Designing a minibinder for a Medicago truncatula DUF7803 protein

The target is a DUF7803 domain-containing protein from Medicago truncatula, and the sequence here may be just one domain of it. Its binding site is built from helices and loops, with hydrophobic side chains lying among charged ones.

Target sequence: MDVDSQPGMEETILVGDDLMMGPPSPIVPPEIASHVLQGVDLCDGILRNLFLCLQINDIEPFCQDEIALYKQCAERRDKEIRNRLQDSEFKLGSSMPLDAAKERSTQLEAEVTSLERHLILASGVQGIEGFRTRWSLHGRLTDSKKRLESLKQGMDERKR

Starting binder, 64 residues long: SPILRKYNIVARVDEDARTLLRLAARNGSTEAQRKRAGRLFDEALDASERAFRELDELYAEIAQ

Computed backbone of the complex, before any changes:
């Protein structure tokens, strides 16, 4: 298959790993969900078309266009959602009552600690189930750390 | 909230799609490995059909 997959894509290479290596879509907390998700293209039509293609064909090689279209849409969707999540946490840190912001920070810290422990526990799980679990946990951990950082940056803005 | 419910359905289907495509990409694979991945693939297709029905229902509810 592909000897040079990292430095440059070979002529026409489509592998799910290369196209879908990013983290899973972020979890959106309910209390900010309306703001974070308002007007966002969820890519659900393109995703439906991808699954229709996969249903008609075996996994490979026939759904290349659908995979590429979904990857592009989902990357754009998730980047926007992550930006809005971080912006929302920053604003909460700078504007909500300080006691509430500290409480939220403590909750996020606990969540980060819990995810770190679950990743350690999942490190020994073999096979596809182990992969899905670690992949999902790592994505959630990364997102929670960035939300916590943004919240703390908003709280620090008050000290200026 | 209705938009959060829609998003959570999409995120669930997205995770299934990425996992399936990653399984496919690892192969190179023996016949036994492909057969096991095929069962997981079939399960994800069935789950996606249910998920898309849920989305259709939510869109109908919001349109009211």
């Amino acid at each position: 298959m592909d000897v040079d997959s990292q430095p440059g894509m070979e002529e026409t290479i489509l592998v799910g790993d290369d196209l879908m290596m990013g983290p899973p879509s972020p979890i959106v907390p309910p209390e900010i969900a309306s703001h974070v998700l308002q007007g966002v293209d969820l890519c659900d039509g393109i995703l439906r078309n991808l699954f229709l293609c996969l249903q008609i064909n075996d996994i490979e090689p026939f759904c290349q266009d659908e995979i590429a279209l979904y990857k592009q849409c989902a990357e754009r969707r998730d980047k926007e959602i992550r930006n809005r999540l971080q912006d929302s946490e920053f604003k909460l840190g700078s504007s909500m009552p300080l006691d509430a912001a500290k409480e939220r920070s403590t909750q996020l810290e606990a969540e980060v600690t819990s995810l770190e422990r679950h990743l350690i526990l999942a490190s020994g799980v073999q096979g596809i189930e182990g992969f899905r679990t670690r992949w999902s946990l790592h994505g959630r951990l990364t997102d929670s750390k960035k939300r916590l950082e943004s919240l703390k940056q908003g709280m620090d803005e008050r000290k200026r | 909230s209705p938009i959060l419910r829609k998003y959570n359905i999409v995120a669930r289907v997205d995770e299934d799609a990425r996992t399936l495509l990653r399984l496919a990409a690892r192969n190179g694979s023996t016949e036994a490995q492909r057969k096991r991945a095929g069962r997981l693939f079939d399960e994800a297709l069935d789950a996606s059909e249910r998920a898309f029905r849920e989305l259709d229902e939510l869109y109908a509810e919001i349109a009211q």

The structures and binding effects described here are computed, so however plausible they seem, none is a measurement. Each step mutates the binder and is compared with the baseline, the best design so far.

1. What happens with tryptophan in place of Ala25, in the binder's first helix? Result: Predicted affinity is about the same. Alanine rests against target Val15, whereas tryptophan meets target Met20, and binder Arg22 gains contact with target Met21. The large ring seems to find room without adding much, and the baseline stays.

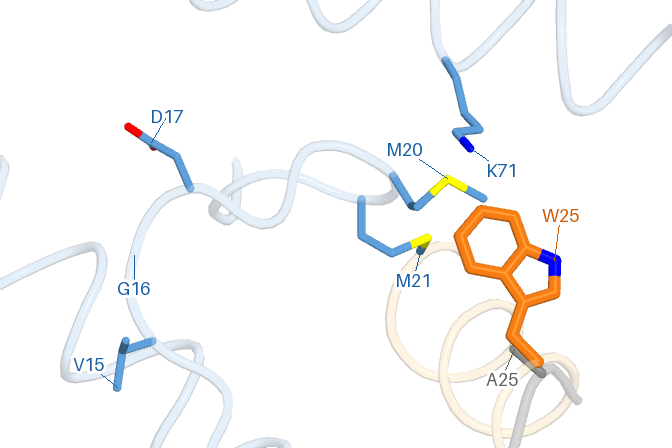
Tryptophan (orange) in place of Ala25 (gray), with target residues in blue, including Val15, Met20 and Met21. Throughout, dashed lines are the polar contacts of just the one model drawn; the description keeps to bonds found in a majority of the models.

2. What about serine in place of Leu21, in the first helix, together with leucine in place of Asp56, in the second? Result: Predicted binding is far weaker. Leu21 sits against target Ile67, while serine only grazes target Leu54, and the salt bridge from position 56 to target Arg48 disappears. The binder also shifts: its Lys6 gains a salt bridge to target Asp44, but its Asp14 and Arg18 lose their bonds to target Ser25 and Asp78, respectively. Lost hydrophobic contact, lost charge pairing or both could be responsible, and neither mutation is kept.

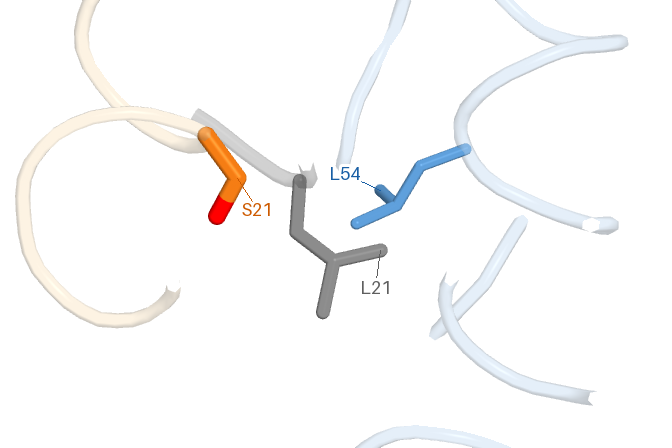
Serine in place of Leu21 near target Leu54, with the old binder laid onto the new pose.

3. How does the second helix fare with leucine in place of Phe41? Result: Predicted binding hardly changes. Phenylalanine lies against target Leu54, which the smaller leucine only brushes. The aromatic ring therefore looks dispensable, but with nothing gained, Phe41 stays.

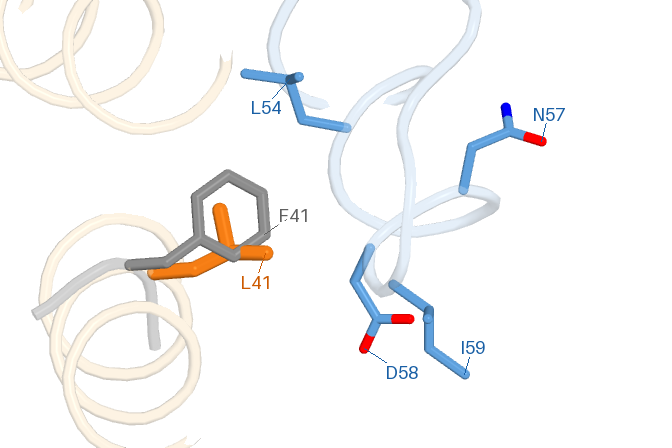
Leucine in place of Phe41, beside target Leu54, Asn57, Asp58 and Ile59.

4. What follows from tyrosine in place of Phe41 and lysine in place of Phe52, both in the second helix? Result: The pair is predicted to destabilize the complex. Tyrosine leaves target Leu54 and only skims target Asp58 and Ile59. Phe52 nestles among target Leu47, Arg48 and Phe51, where lysine finds no lasting hold, and binder Leu45 also loses target Phe51. A positive charge probably suits this largely hydrophobic patch poorly, especially beside an arginine, though the tyrosine may share the blame. Both are dropped.

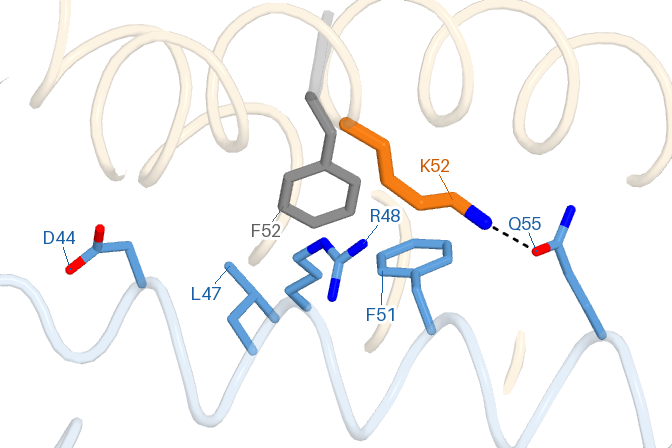
Lysine in place of Phe52, with target residues including Leu47, Arg48 and Phe51.

5. Suppose the first helix has threonine in place of Asp16, and the second has phenylalanine in place of Leu40? Result: Predicted affinity stays level. Position 16 trades a salt bridge with target Arg132 for contact with target Phe51, while position 40 gives up a faint touch on target Ile128. Gains and losses may cancel, and the baseline stands.

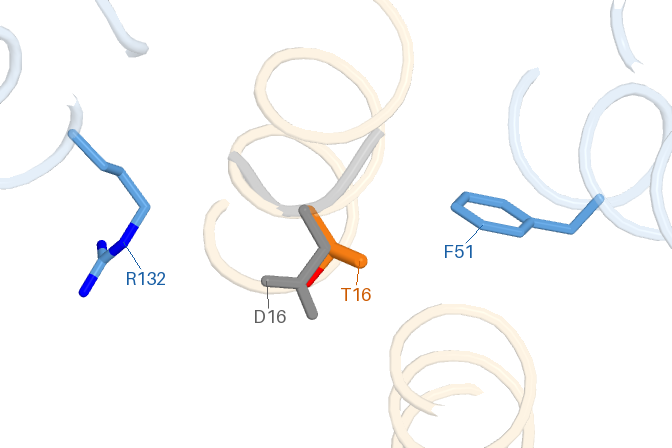
Threonine in place of Asp16, with target Phe51 and Arg132.

6. What does tryptophan in place of Ala44 do in the second helix? Result: It is predicted to strengthen binding. Alanine scarcely reaches target Phe51, but tryptophan lies against both that ring and target Leu54. Its broad indole plausibly covers hydrophobic surface that a methyl group leaves open. The first helix adjusts too: binder Val13 and Ala17 lose contact with target Phe51, while binder Val10 meets target Asp44 and binder Arg18 hydrogen-bonds to the backbone of target Leu19. Trp44 joins the baseline.

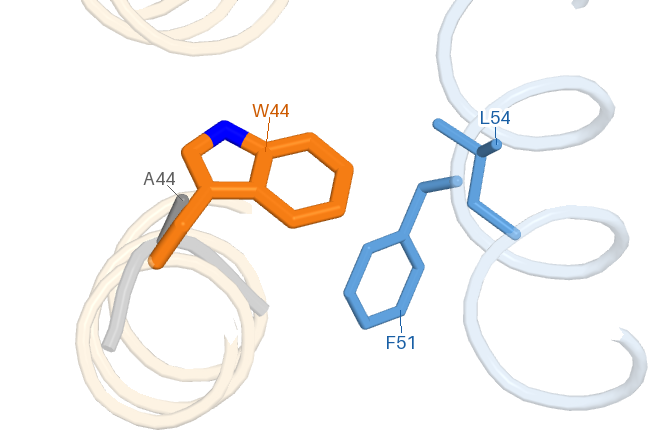
Tryptophan in place of Ala44, beside target Phe51 and Leu54.

7. With Trp44 present, what comes of tryptophan in place of Ala25? Result: Predicted binding is again essentially unchanged. Here alanine contacts target Leu14, and tryptophan reaches target Ile13 and Glu60. These partners differ from those in step 1, suggesting that position 25 has no well-defined pocket to fill. Alanine remains.

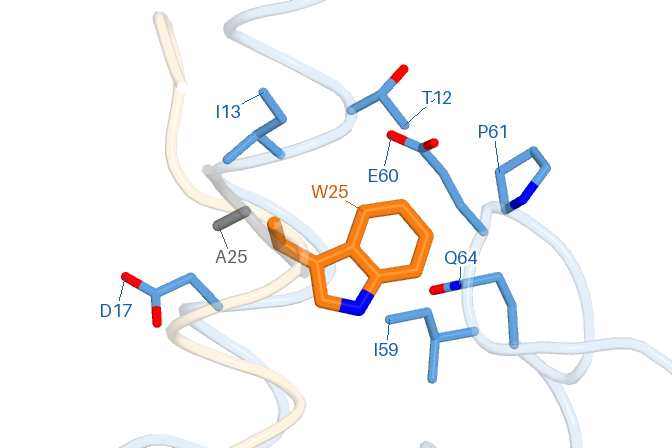
Tryptophan in place of Ala25, with target residues including Ile13 and Glu60.

8. How does the first helix respond to leucine in place of Ala17 and valine in place of Thr19? Result: Predicted affinity is higher. Ala17 has no consistent partner in this baseline, whereas leucine lightly touches target Leu47, Leu50 and Leu54. Valine keeps threonine's contacts with target Ile128 and Arg132, presenting a methyl group instead of a hydroxyl. Binder Arg18 lets go of target Leu19. A better hydrophobic match may explain the gain, but neither mutation can be credited alone. Both enter the baseline.

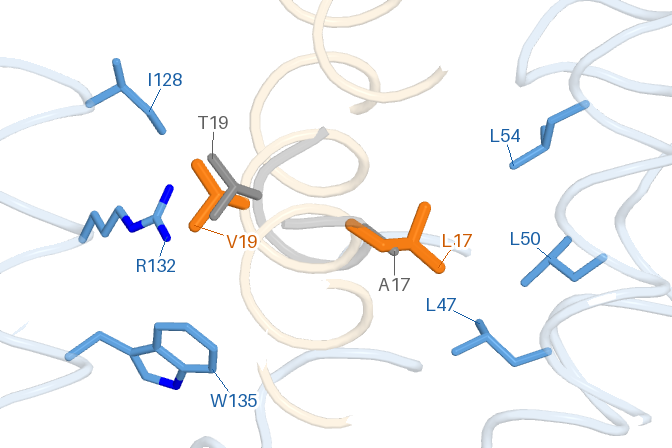
Leucine in place of Ala17 and valine in place of Thr19, with target residues including Leu47, Leu50, Leu54, Ile128 and Arg132.

9. What is the effect of glutamate in place of Asp42, in the second helix? Result: The complex is predicted to be about as stable as before. Neither side chain engages the target consistently, and the charge is conserved. Binder Leu21 picks up target Ile59 to no evident benefit, so Asp42 stays.

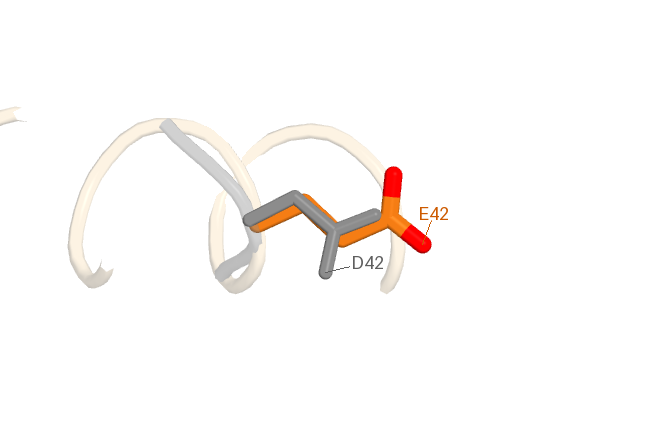
Glutamate in place of Asp42, with no target residue near enough to draw.

10. And leucine in place of Tyr59, toward the end of the second helix? Result: Predicted affinity holds steady. Tyrosine leans on target Asp44 and hydrogen-bonds to it, and leucine does neither. However, binder Lys6 now forms a salt bridge with that same aspartate and contacts target Leu42, which may compensate. The baseline keeps Tyr59.

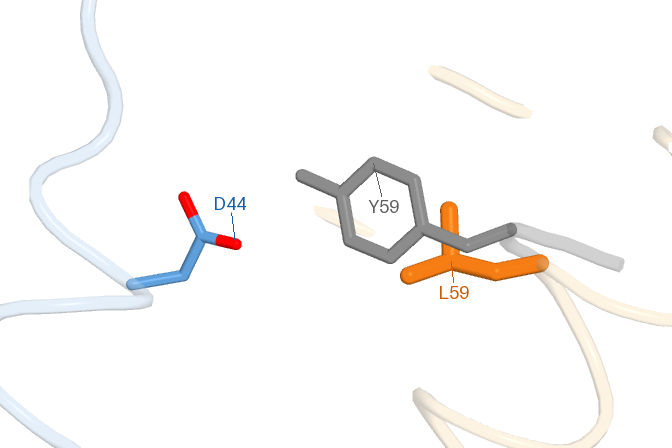
Leucine in place of Tyr59, with target Asp44.

11. What happens with phenylalanine in place of Arg22, in the first helix, and glycine in place of Ala37, in the second? Result: There is little change in predicted binding. Phenylalanine preserves arginine's contacts with target Met21 and Phe131 while exchanging target Asp17 for Met9, so a ring can perhaps stand in for arginine's long stem. Position 37 has no regular partner either way. Neither mutation is carried forward.

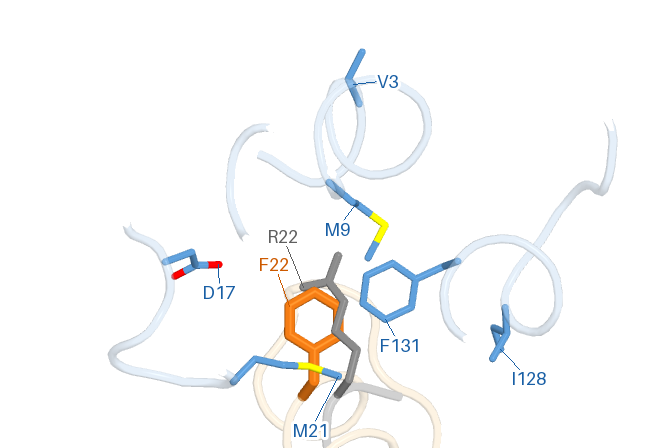
Phenylalanine in place of Arg22, with target residues including Met9, Asp17, Met21 and Phe131.

12. How does tyrosine in place of Asp16 play out in the first helix? Result: It is predicted to weaken binding. The salt bridge to target Arg132 goes, and tyrosine makes no lasting contact in return. Threonine loses the same bridge in step 5 without a net penalty, but it gains target Phe51, albeit on an earlier baseline and with a second mutation. The cost may therefore lie in losing the bridge with nothing to replace it. Asp16 stays.

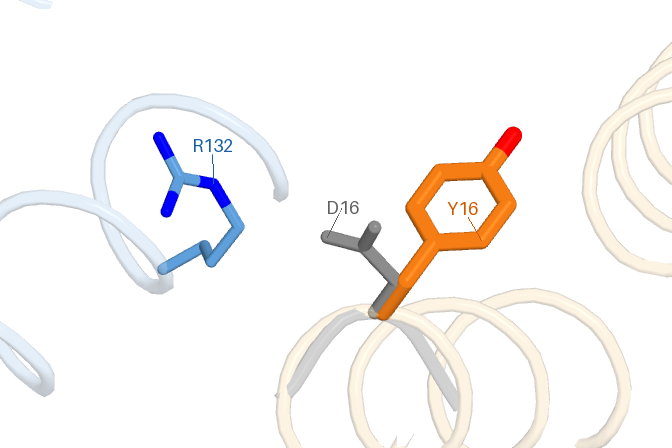
Tyrosine in place of Asp16, with target Arg132.

13. What if phenylalanine in place of Arg22 comes with arginine in place of Ala60, late in the second helix? Result: Predicted affinity is much the same. This time the ring meets target Ile13 and Met21, giving up target Asp17 and Phe131, while position 60 forms no persistent contact before or after. Position 22 again appears tolerant, and the baseline is unchanged.

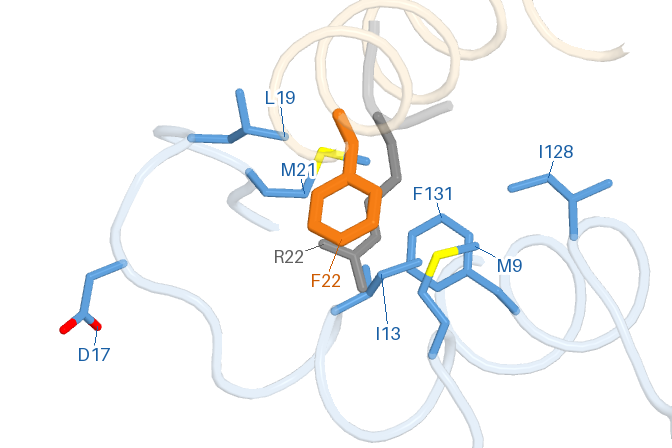
Phenylalanine in place of Arg22, with target residues including Ile13, Asp17, Met21 and Phe131.

14. What comes of combining glutamate in place of Asp42 with arginine in place of Ala60? Result: The pair is predicted neither to stabilize nor to destabilize the complex appreciably. Both second-helix positions lack a regular target partner with either side chain, which probably explains the indifference. Neither mutation is adopted.

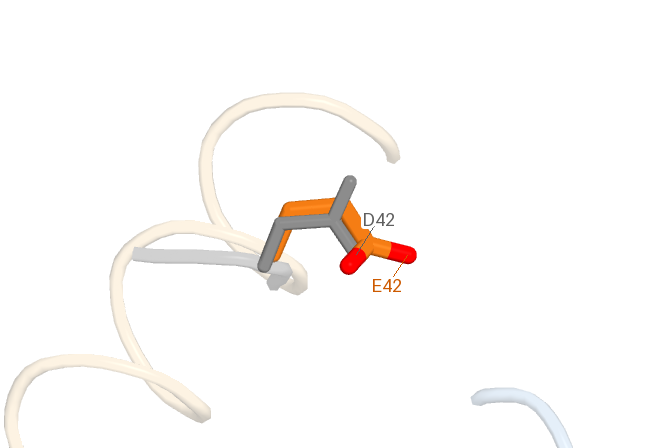
Glutamate in place of Asp42, with no target residue within drawing range.

15. What about serine in place of Ala32, early in the second helix? Result: Predicted binding stays about where it is. Neither residue has a settled contact with the target, so the added hydroxyl seems to offer the interface nothing. Ala32 remains.

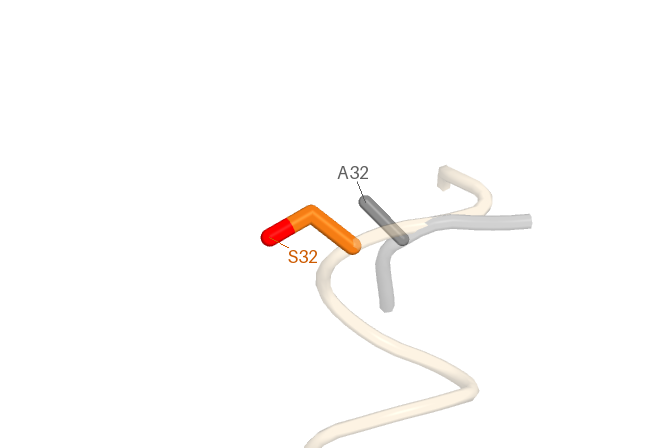
Serine in place of Ala32, with no target residue close enough to show.

16. How does the first helix fare with tryptophan in place of Leu21? Result: Predicted affinity is comparable to the baseline's. Tryptophan retains the contact with target Ile67 and adds target Met20. Leucine may already supply enough hydrophobic surface here, and it is kept.

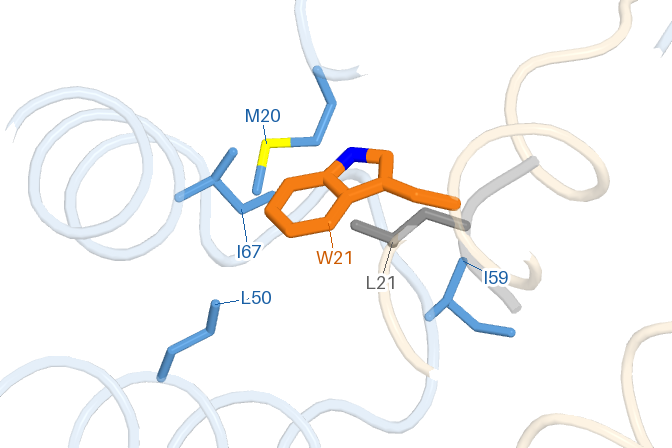
Tryptophan in place of Leu21, among target Met20, Leu50, Ile59 and Ile67.

17. What does leucine in place of Asp14 do in the first helix? Result: Predicted affinity is lower. Aspartate hydrogen-bonds to target Tyr70 and forms a salt bridge with target Arg77. Leucine still touches the tyrosine but can make neither bond, and binder Arg18 also loses its salt bridge to target Asp78. This polar cluster seems to need the carboxylate, so Asp14 stays.

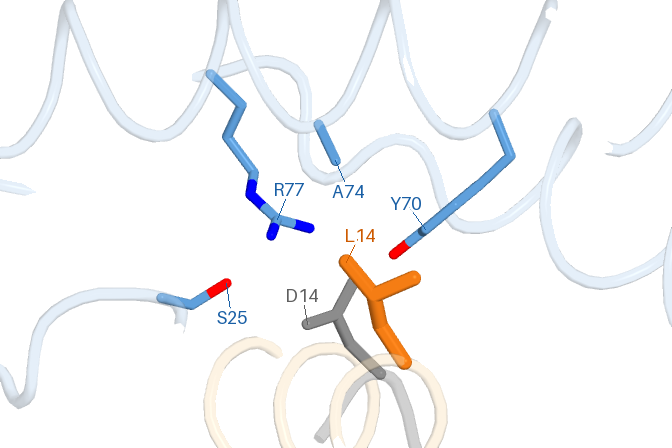
Leucine in place of Asp14, with target Ser25, Tyr70, Ala74 and Arg77.

The best design overall is the baseline from step 8, with leucine in place of Ala17, valine in place of Thr19 and tryptophan in place of Ala44. Its predicted binding is stronger than the starting binder's, and its interface is modelled with confidence.

Final sequence: SPILRKYNIVARVDEDLRVLLRLAARNGSTEAQRKRAGRLFDEWLDASERAFRELDELYAEIAQ

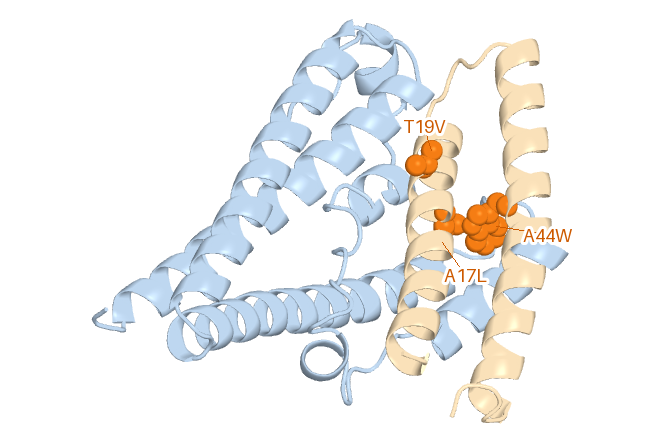
The final complex, with the target pale blue, the binder pale orange and the side chains that differ from the start as orange spheres.

What, then, does this target want from a binder? The predictions favor hydrophobic cover for the target helix bearing Leu47, Phe51 and Leu54. A large aromatic at binder position 44 has the clearest support, with binder Leu45 and Phe52 lining the same surface. Nonpolar Leu17 and Val19 in the binder are favored as a pair. Binder Ile3, Leu4 and Tyr7 cover another hydrophobic patch around target Leu37, though no step tests them.

The predictions also favor acidic side chains facing the target's arginines: binder Asp14 at target Arg77, binder Asp16 at target Arg132 and, less certainly, binder Asp56 at target Arg48. They argue against removing these pairings without a replacement contact and, on evidence from paired mutations only, against a small polar residue at binder position 21 or a positive charge at 52. Extra bulk at binder positions 21 and 25 brings no predicted gain, nor do the mutations tried at 32, 37, 42 and 60, which lack lasting contact with the target.